User: The target is a bacterial DsrE family protein, tRNA 2-thiouridine synthesizing protein D.

Target sequence: MERAVVIINEAPSSMRAWNGFRLSGALIGADTKAEVFLLNDGAFCALKGQTTPDEISGQNTGAKIKELLGLGARIRLCTQCAQTRGITEGMVVEGVEWVSMVDLAKSIRESNKVVSF

Starting nanobody, numbered sequentially like the target: QVQLVESGGGLVQAGGSLRLSCAASGNIFSVRRVGWYRQTPGSQRELVATILITPISGAGNTNYVDSVKGRFTISGDNAKNTVYLQMSSLKPEDTAVYYCNLLSYDLIIDRLYDYWGQGTQVTVSS

Folding the sequences together gives this model.
């Protein structure tokens, strides 16, 4: 099975971050294991408790992360990026893994494709 | 609208076998994950096995909780929109209500739909 690393650098307010999650769902549909790494402001995408108007409910990154976890994606949060932004473990969607740049490097070495948003 | 119907439960002696079926009717999407869960009174539903179904592989990626590995097998028949749980070497501790869960993902609008069946009782007597 092919594996892809999807790096998301941008905050929940960015359509680029949103398209990173959309691509991750499509990768699962293409029999590709999706490993999503949340770096920089992408760390904010993992926050639980986000509320969005019904008209844009599909842009709730916390909810999208829960959906992708349910489909078997891995959602991996850079610990340093989260810590420098004041994000603590209790603030983050359950099932998100707290990882390091070493883990990202390992996933890149072992993957077939890397894309960055 | 999607409906899930579980069948195949019943009473069986320890060491015996049962095959559970989860038949889906209605509009389901080509990317989906089907899970079997079980529940005893007073407890939360516990995951037993999952299978990921996609347009490419059909029914390729399976996962099991450690307590059933080597005894239970999850499989799919896409022509019938049915997923099976083959249970072998059954133990009294496998006694529970077994529920089918379907996560159906619409790739066009990027939405996940979550459905549950009504459950089927499995009782393993010693």
């Amino acid at each position: 099975m092919e594996r892809a690393v999807v790096i998301i650098n941008e905050a929940p307010s960015s359509m680029r971050a949103w398209n990173g999650f959309r691509l991750s769902g499509a990768l699962i549909g293409a029999d590709t294991k999706a490993e999503v790494f949340l770096l920089n402001d992408g760390a904010f995408c993992a926050l639980k408790g986000q509320t969005t108007p019904d008209e844009i409910s599909g842009q709730n990154t916390g909810a999208k992360i829960k959906e992708l976890l349910g489909l078997g994606a891995r959602i991996r949060l850079c610990t340093q990026c989260a810590q420098t932004r004041g994000i603590t473990e209790g603030m983050v969607v359950e099932g998100v893994e707290w990882v390091s740049m070493v883990d990202l490097a390992k996933s890149i070495r072992e993957s077939n494709k890397v894309v960055s948003f | 609208q999607v409906q899930l119907v579980e069948s195949g439960g019943g009473l069986v002696q320890a060491g015996g076998s049962l095959r559970l079926s989860c038949a889906a009717s209605g509009n389901i999407f080509s990317v989906r994950r089907v899970g079997w869960y079980r529940q005893t009174p007073g407890s939360q539903r516990e995951l037993v096995a999952t299978i990921l179904i996609t347009p490419i592989s059909g029914a390729g990626n399976t996962n099991y909780v450690d307590s059933v590995k080597g005894r239970f097998t999850i499989s799919g028949d896409n022509a019938k929109n049915t997923v099976y749980l083959q249970m072998s070497s059954l133990k009294p501790e496998d006694t529970a209500v077994y529920y089918c869960n379907l996560l159906s993902y619409d790739l066009i609008i990027d939405r996940l739909y979550d459905y549950w069946g009504q459950g089927t009782q499995v009782t393993v007597s010693s």

The structures and binding effects here are predictions, not measurements, and may be mistaken. What does S57F do in the binder's CDR2?

Expert: S57F is a far poorer predicted binder than the starting design. S57 hydrogen-bonds to D31, in a target loop, with both backbone and side chain, while the phenylalanine design has no reliable placement on the target. A bulky ring with no hydrogen-bond donor probably fits badly beside that carboxylate. The starting design remains the parent.

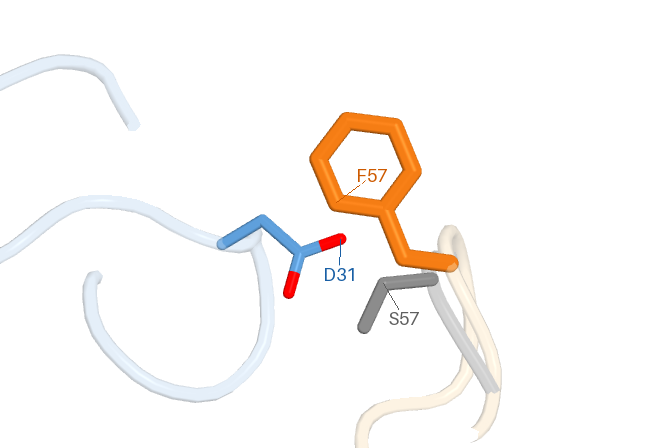
S57F is shown near D31, with the old side chain gray, the new one orange and target residues blue. Throughout, dashed lines are the polar contacts of just the one model drawn; the text goes by what most predictions agree on, which may be fewer bonds.

User: What about S57N/D106S, which also changes CDR3?

Expert: Computed binding goes up, and this design becomes the parent. N57 rests against the target's D31 without serine's hydrogen bonds, and the binder's framework residue N61 gains a hydrogen bond to D31. Binder T54 loses its own bond to D31, and binder V31 leaves the target's G29. Position 106 has no consistent contact as either residue. A compact polar amide plausibly suits D31, but neither change can be credited alone.

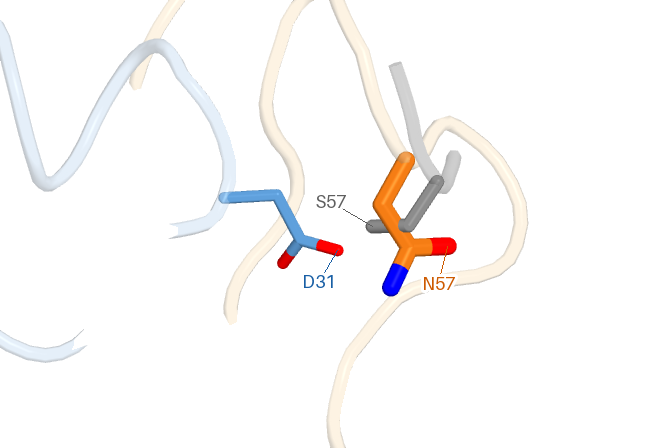
S57N is shown with the target's D31.

User: How does L52M fare in CDR2?

Expert: It ranks worse, so the parent stays. L52 sits against I28 on a target helix; methionine keeps that contact and also reaches the target's L71. The added contact doesn't explain the drop, though branched leucine may fit this hydrophobic spot more snugly than a longer, more flexible chain.

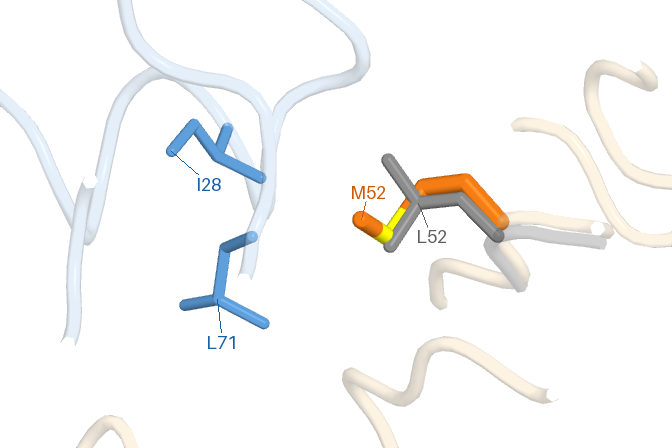
L52M appears beside the target's I28 and L71.

User: And R111H in CDR3?

Expert: Computed binding is about the same, and the change is not carried forward. Arginine and histidine alike only graze the target's K64 and E67, which suggests that this side chain contributes little to the interface.

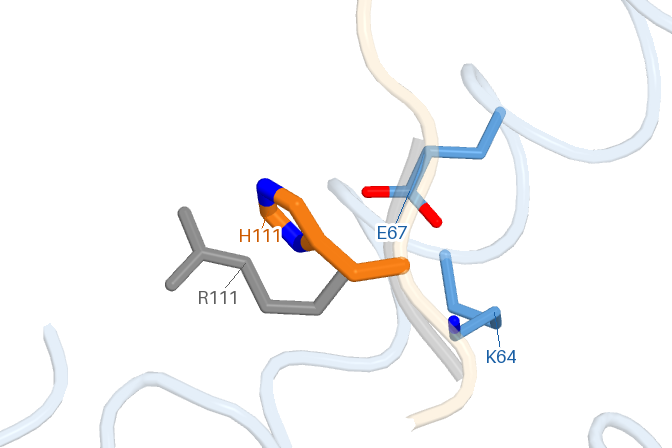
R111H is drawn with the target's K64 and E67.

User: What happens with L112F, next door?

Expert: The design ranks far worse than the parent. Phenylalanine lies against the target's helical residues E67 and L71, as leucine does, but other contacts shift. Binder D110 trades its backbone hydrogen bond to the target's K64 for a salt bridge, and binder N57 loses contact with the target's D31. The larger ring may nudge the binder out of register, so L112 stays.

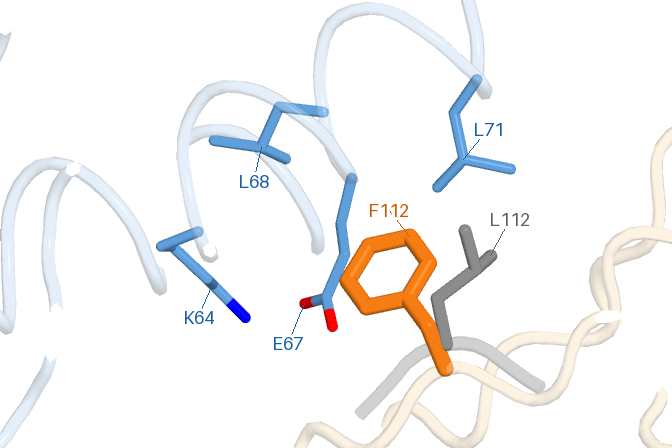
L112F is shown among target residues K64, E67, L68 and L71.

User: What does Y105R do in the same loop?

Expert: Computed binding falls sharply, and the parent is unchanged. Y105 lies against the target's G25 and L71 and hydrogen-bonds to its K64; with arginine, no dependable complex is predicted. Glycine leaves a helix surface open for a flat ring to cover. Arginine probably covers it poorly, and would also bring a positive charge near K64.

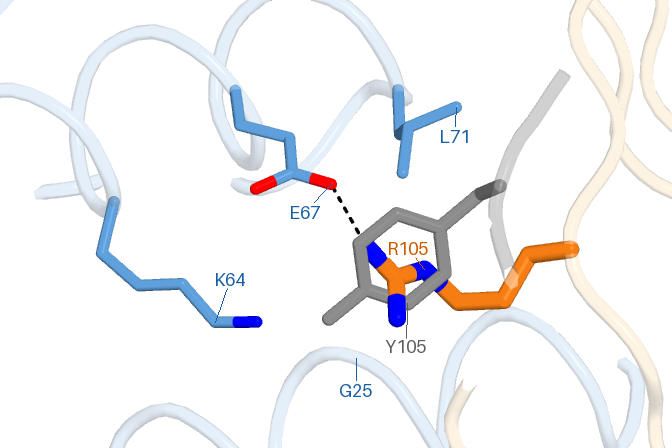
Y105R is drawn with target residues G25, K64, E67 and L71.

User: How about T54S/L112S, with changes in CDR2 and CDR3?

Expert: This is a much poorer predicted binder, and neither change is kept. In the parent, T54 contacts the target's G29, and L112 contacts its E67 and L71. The double serine design has no well-defined position on the target. Both changes remove nonpolar surface, a likely cost, but their effects can't be separated.

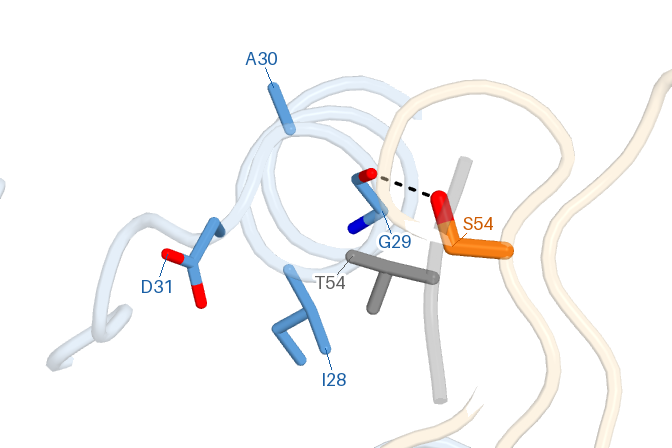
T54S is shown near target residues I28, G29, A30 and D31.

User: And Y105H/L112G together?

Expert: The pair ranks far worse, leaving the parent in place. Y105 and L112 both meet the target's L71, with Y105 also reaching G25 and K64, and L112 reaching E67. After the changes, the binding arrangement is uncertain. A smaller, more polar ring and a missing side chain would leave L71 less covered, although this design can't show which matters more.

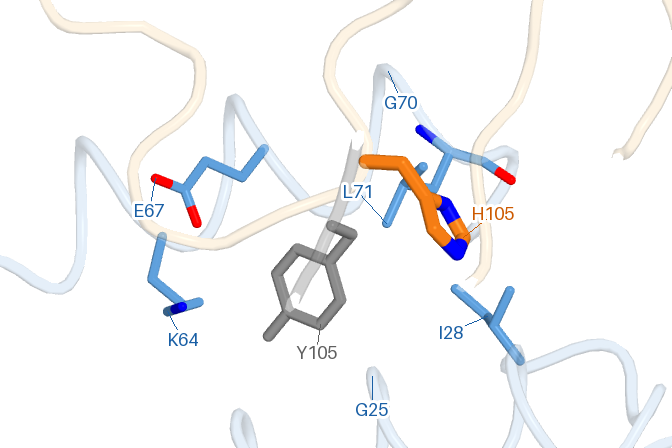
Y105H, laid onto the parent's pose, is shown with target residues G25, I28, K64, E67, G70 and L71.

User: Back in CDR2, what comes of L52S?

Expert: Computed binding drops steeply, so L52 is retained. Leucine's contact with the target's I28 disappears, and serine finds no lasting partner. It is probably too short and polar for this spot. Since methionine also does worse, the position seems to need both hydrophobicity and a particular shape.

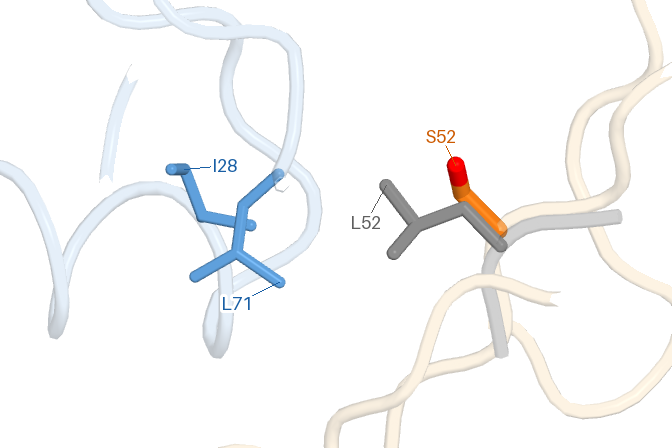
L52S appears with the target's I28 and L71.

User: What about L52V/I56L?

Expert: It is a far poorer predicted binder than the parent, which stays. V52 loses the target's I28 and only brushes L71. L56 keeps the target's A30 but gives up the D31 contact that isoleucine makes. Both positions remain hydrophobic, so reach and branching may be the issue, though either change could be responsible.

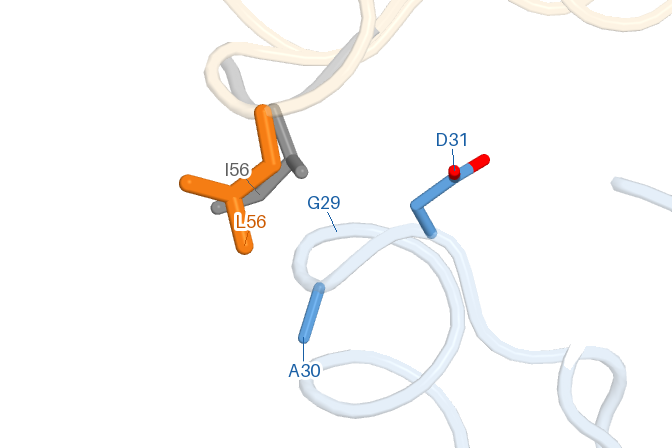
I56L is drawn beside target residues G29, A30 and D31.

User: How does Y105V compare?

Expert: It ranks far worse and is set aside. The parent's tyrosine spans the target's G25 and L71 and bonds to K64, whereas the valine design yields no trustworthy pose. Valine is hydrophobic but short, and likely cannot cover the same surface.

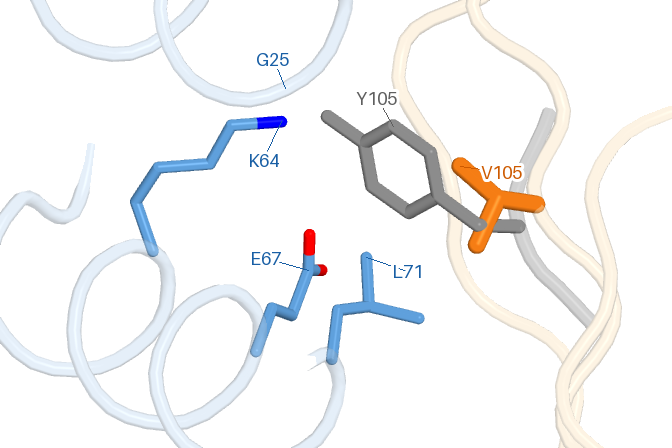
Y105V is shown with target residues G25, K64, E67 and L71.

User: What does R33K do in CDR1?

Expert: R33K is a better predicted binder and becomes the parent. Arginine leans on the target's G70 and L71. Lysine keeps the L71 contact and hydrogen-bonds to the backbone of G70, near the end of the helix. Backbone carbonyls are often exposed at a helix's C-terminal end, and lysine may place its positive tip there more easily than arginine does.

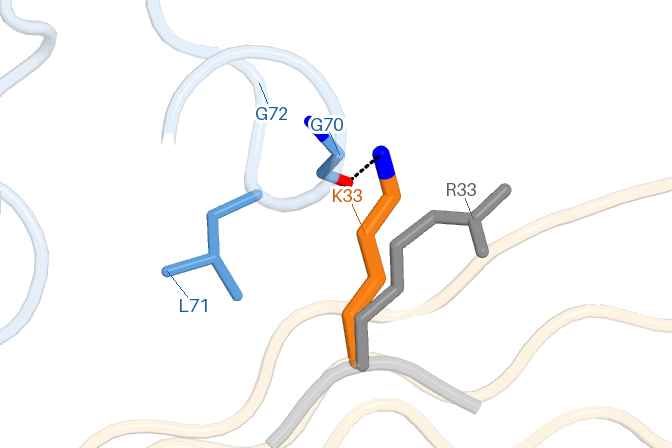
R33K is drawn next to target residues G70, L71 and G72.

User: And D110E in CDR3?

Expert: Computed binding goes up, making this design the parent. Like aspartate, glutamate lies against the target's R22, forms a salt bridge with it and makes a backbone hydrogen bond to the target's K64. Elsewhere, binder L107 gains contact with the target's G29, binder T54 eases away from G29, and binder Y105 loses its hydrogen bond to K64. The contacts give no clear cause, but the extra methylene may let CDR3 settle more comfortably while keeping the charge pair.

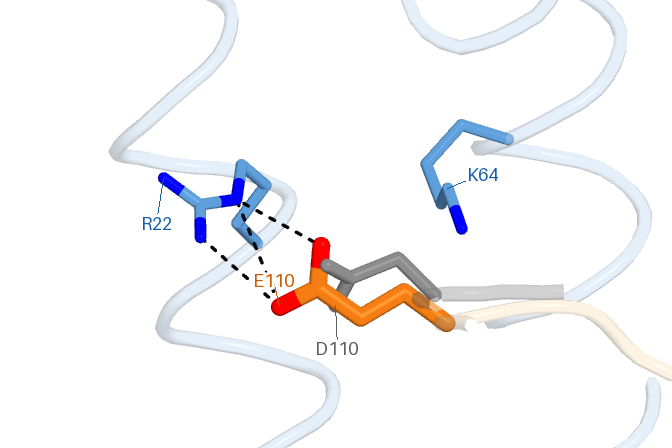
D110E is shown with the target's R22 and K64.

User: On that parent, what happens with Y105L?

Expert: It is a much poorer predicted binder, so tyrosine stays. Y105 still lies against the target's G25 and L71, and with leucine the binder has no reliable placement. Because this parent already lacks the bond from Y105 to K64, the loss more likely reflects the missing ring. Even a sizeable aliphatic side chain seems unable to replace it.

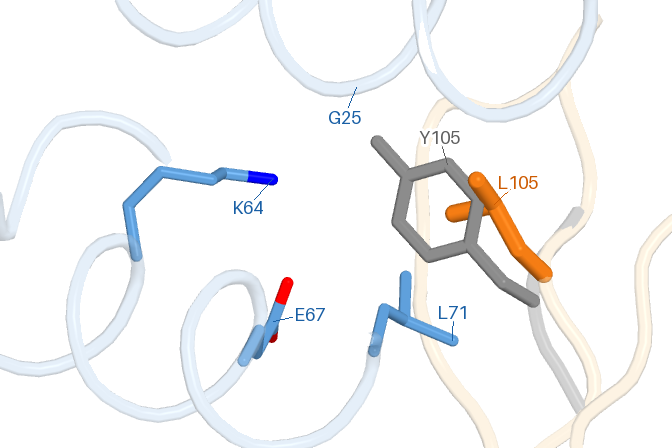
Y105L appears among target residues G25, K64, E67 and L71.

User: What about T54G in CDR2?

Expert: The design ranks far worse, and the parent holds. T54 only skims the target's I28, G29 and D31, and glycine keeps just a faint contact with D31. Binder N61 also loses its hydrogen bond to D31. Threonine's light contacts hardly explain so large a drop; its branched side chain may instead help hold the loop in shape.

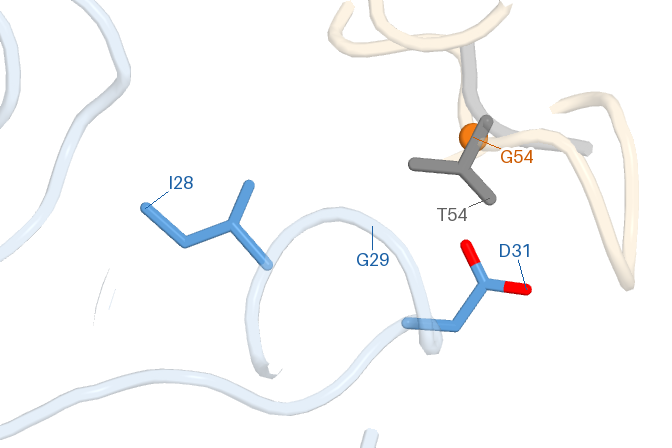
T54G is drawn with target residues I28, G29 and D31.

User: And Y105H by itself?

Expert: Computed binding goes down sharply, and the change is not kept. In place of tyrosine's contacts with the target's G25 and L71, there is no dependable bound arrangement. Histidine is therefore costly even with L112 intact. Taken with arginine, valine and leucine, this suggests that the site needs a broad, largely nonpolar ring.

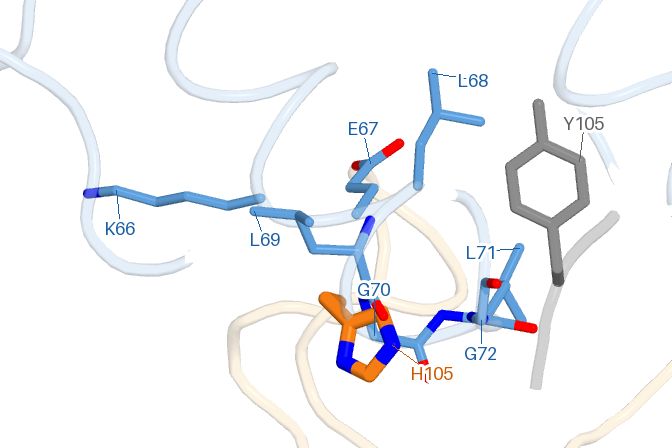
Y105H, laid onto the parent's pose, is shown with target residues K66 through G72.

User: Which design is best overall?

Expert: The best carries R33K/S57N/D106S/D110E. It is a far better predicted binder than the starting design, and its interface is modelled with confidence.

Its sequence is: QVQLVESGGGLVQAGGSLRLSCAASGNIFSVRKVGWYRQTPGSQRELVATILITPINGAGNTNYVDSVKGRFTISGDNAKNTVYLQMSSLKPEDTAVYYCNLLSYSLIIERLYDYWGQGTQVTVSS

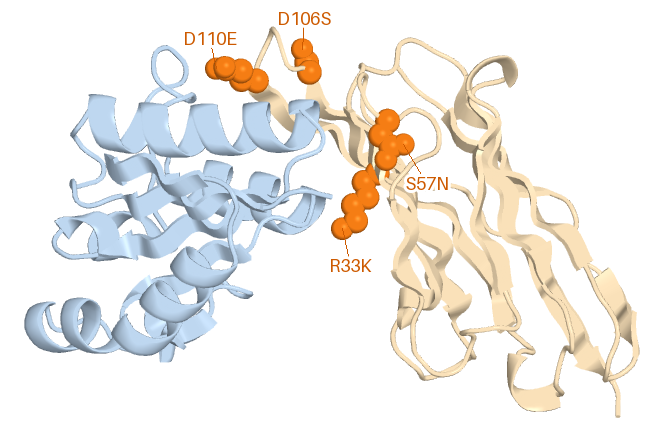
The final complex is shown with the target pale blue, the binder pale orange and the side chains that differ from the start as orange spheres.

User: What does this target want from a binder?

Expert: The predictions favor close-fitting, mostly hydrophobic cover on its helices. That means binder Y105 over the target's G25 and L71, L112 against E67 and L71, and L52 against I28. Binder L103 contacts the target's G70, and P55 and L107 contact G29, though these binder positions are untested.

Around that patch, they favor polar partners: binder K33 for the backbone of the target's G70, and E110 for its R22 and K64. At the target's D31, binder N57 and N61 both make hydrogen bonds in the final model, with I56 resting alongside, although N57's benefit is seen only together with D106S. Position 54 does best as threonine, while 111 accepts arginine or histidine.

The changes to avoid are bulky rings at 57 or 112, glycine at 54, and longer or small polar residues at 52. Position 105 looks especially demanding, since basic, aliphatic and smaller-ring replacements for tyrosine all sharply lower computed binding.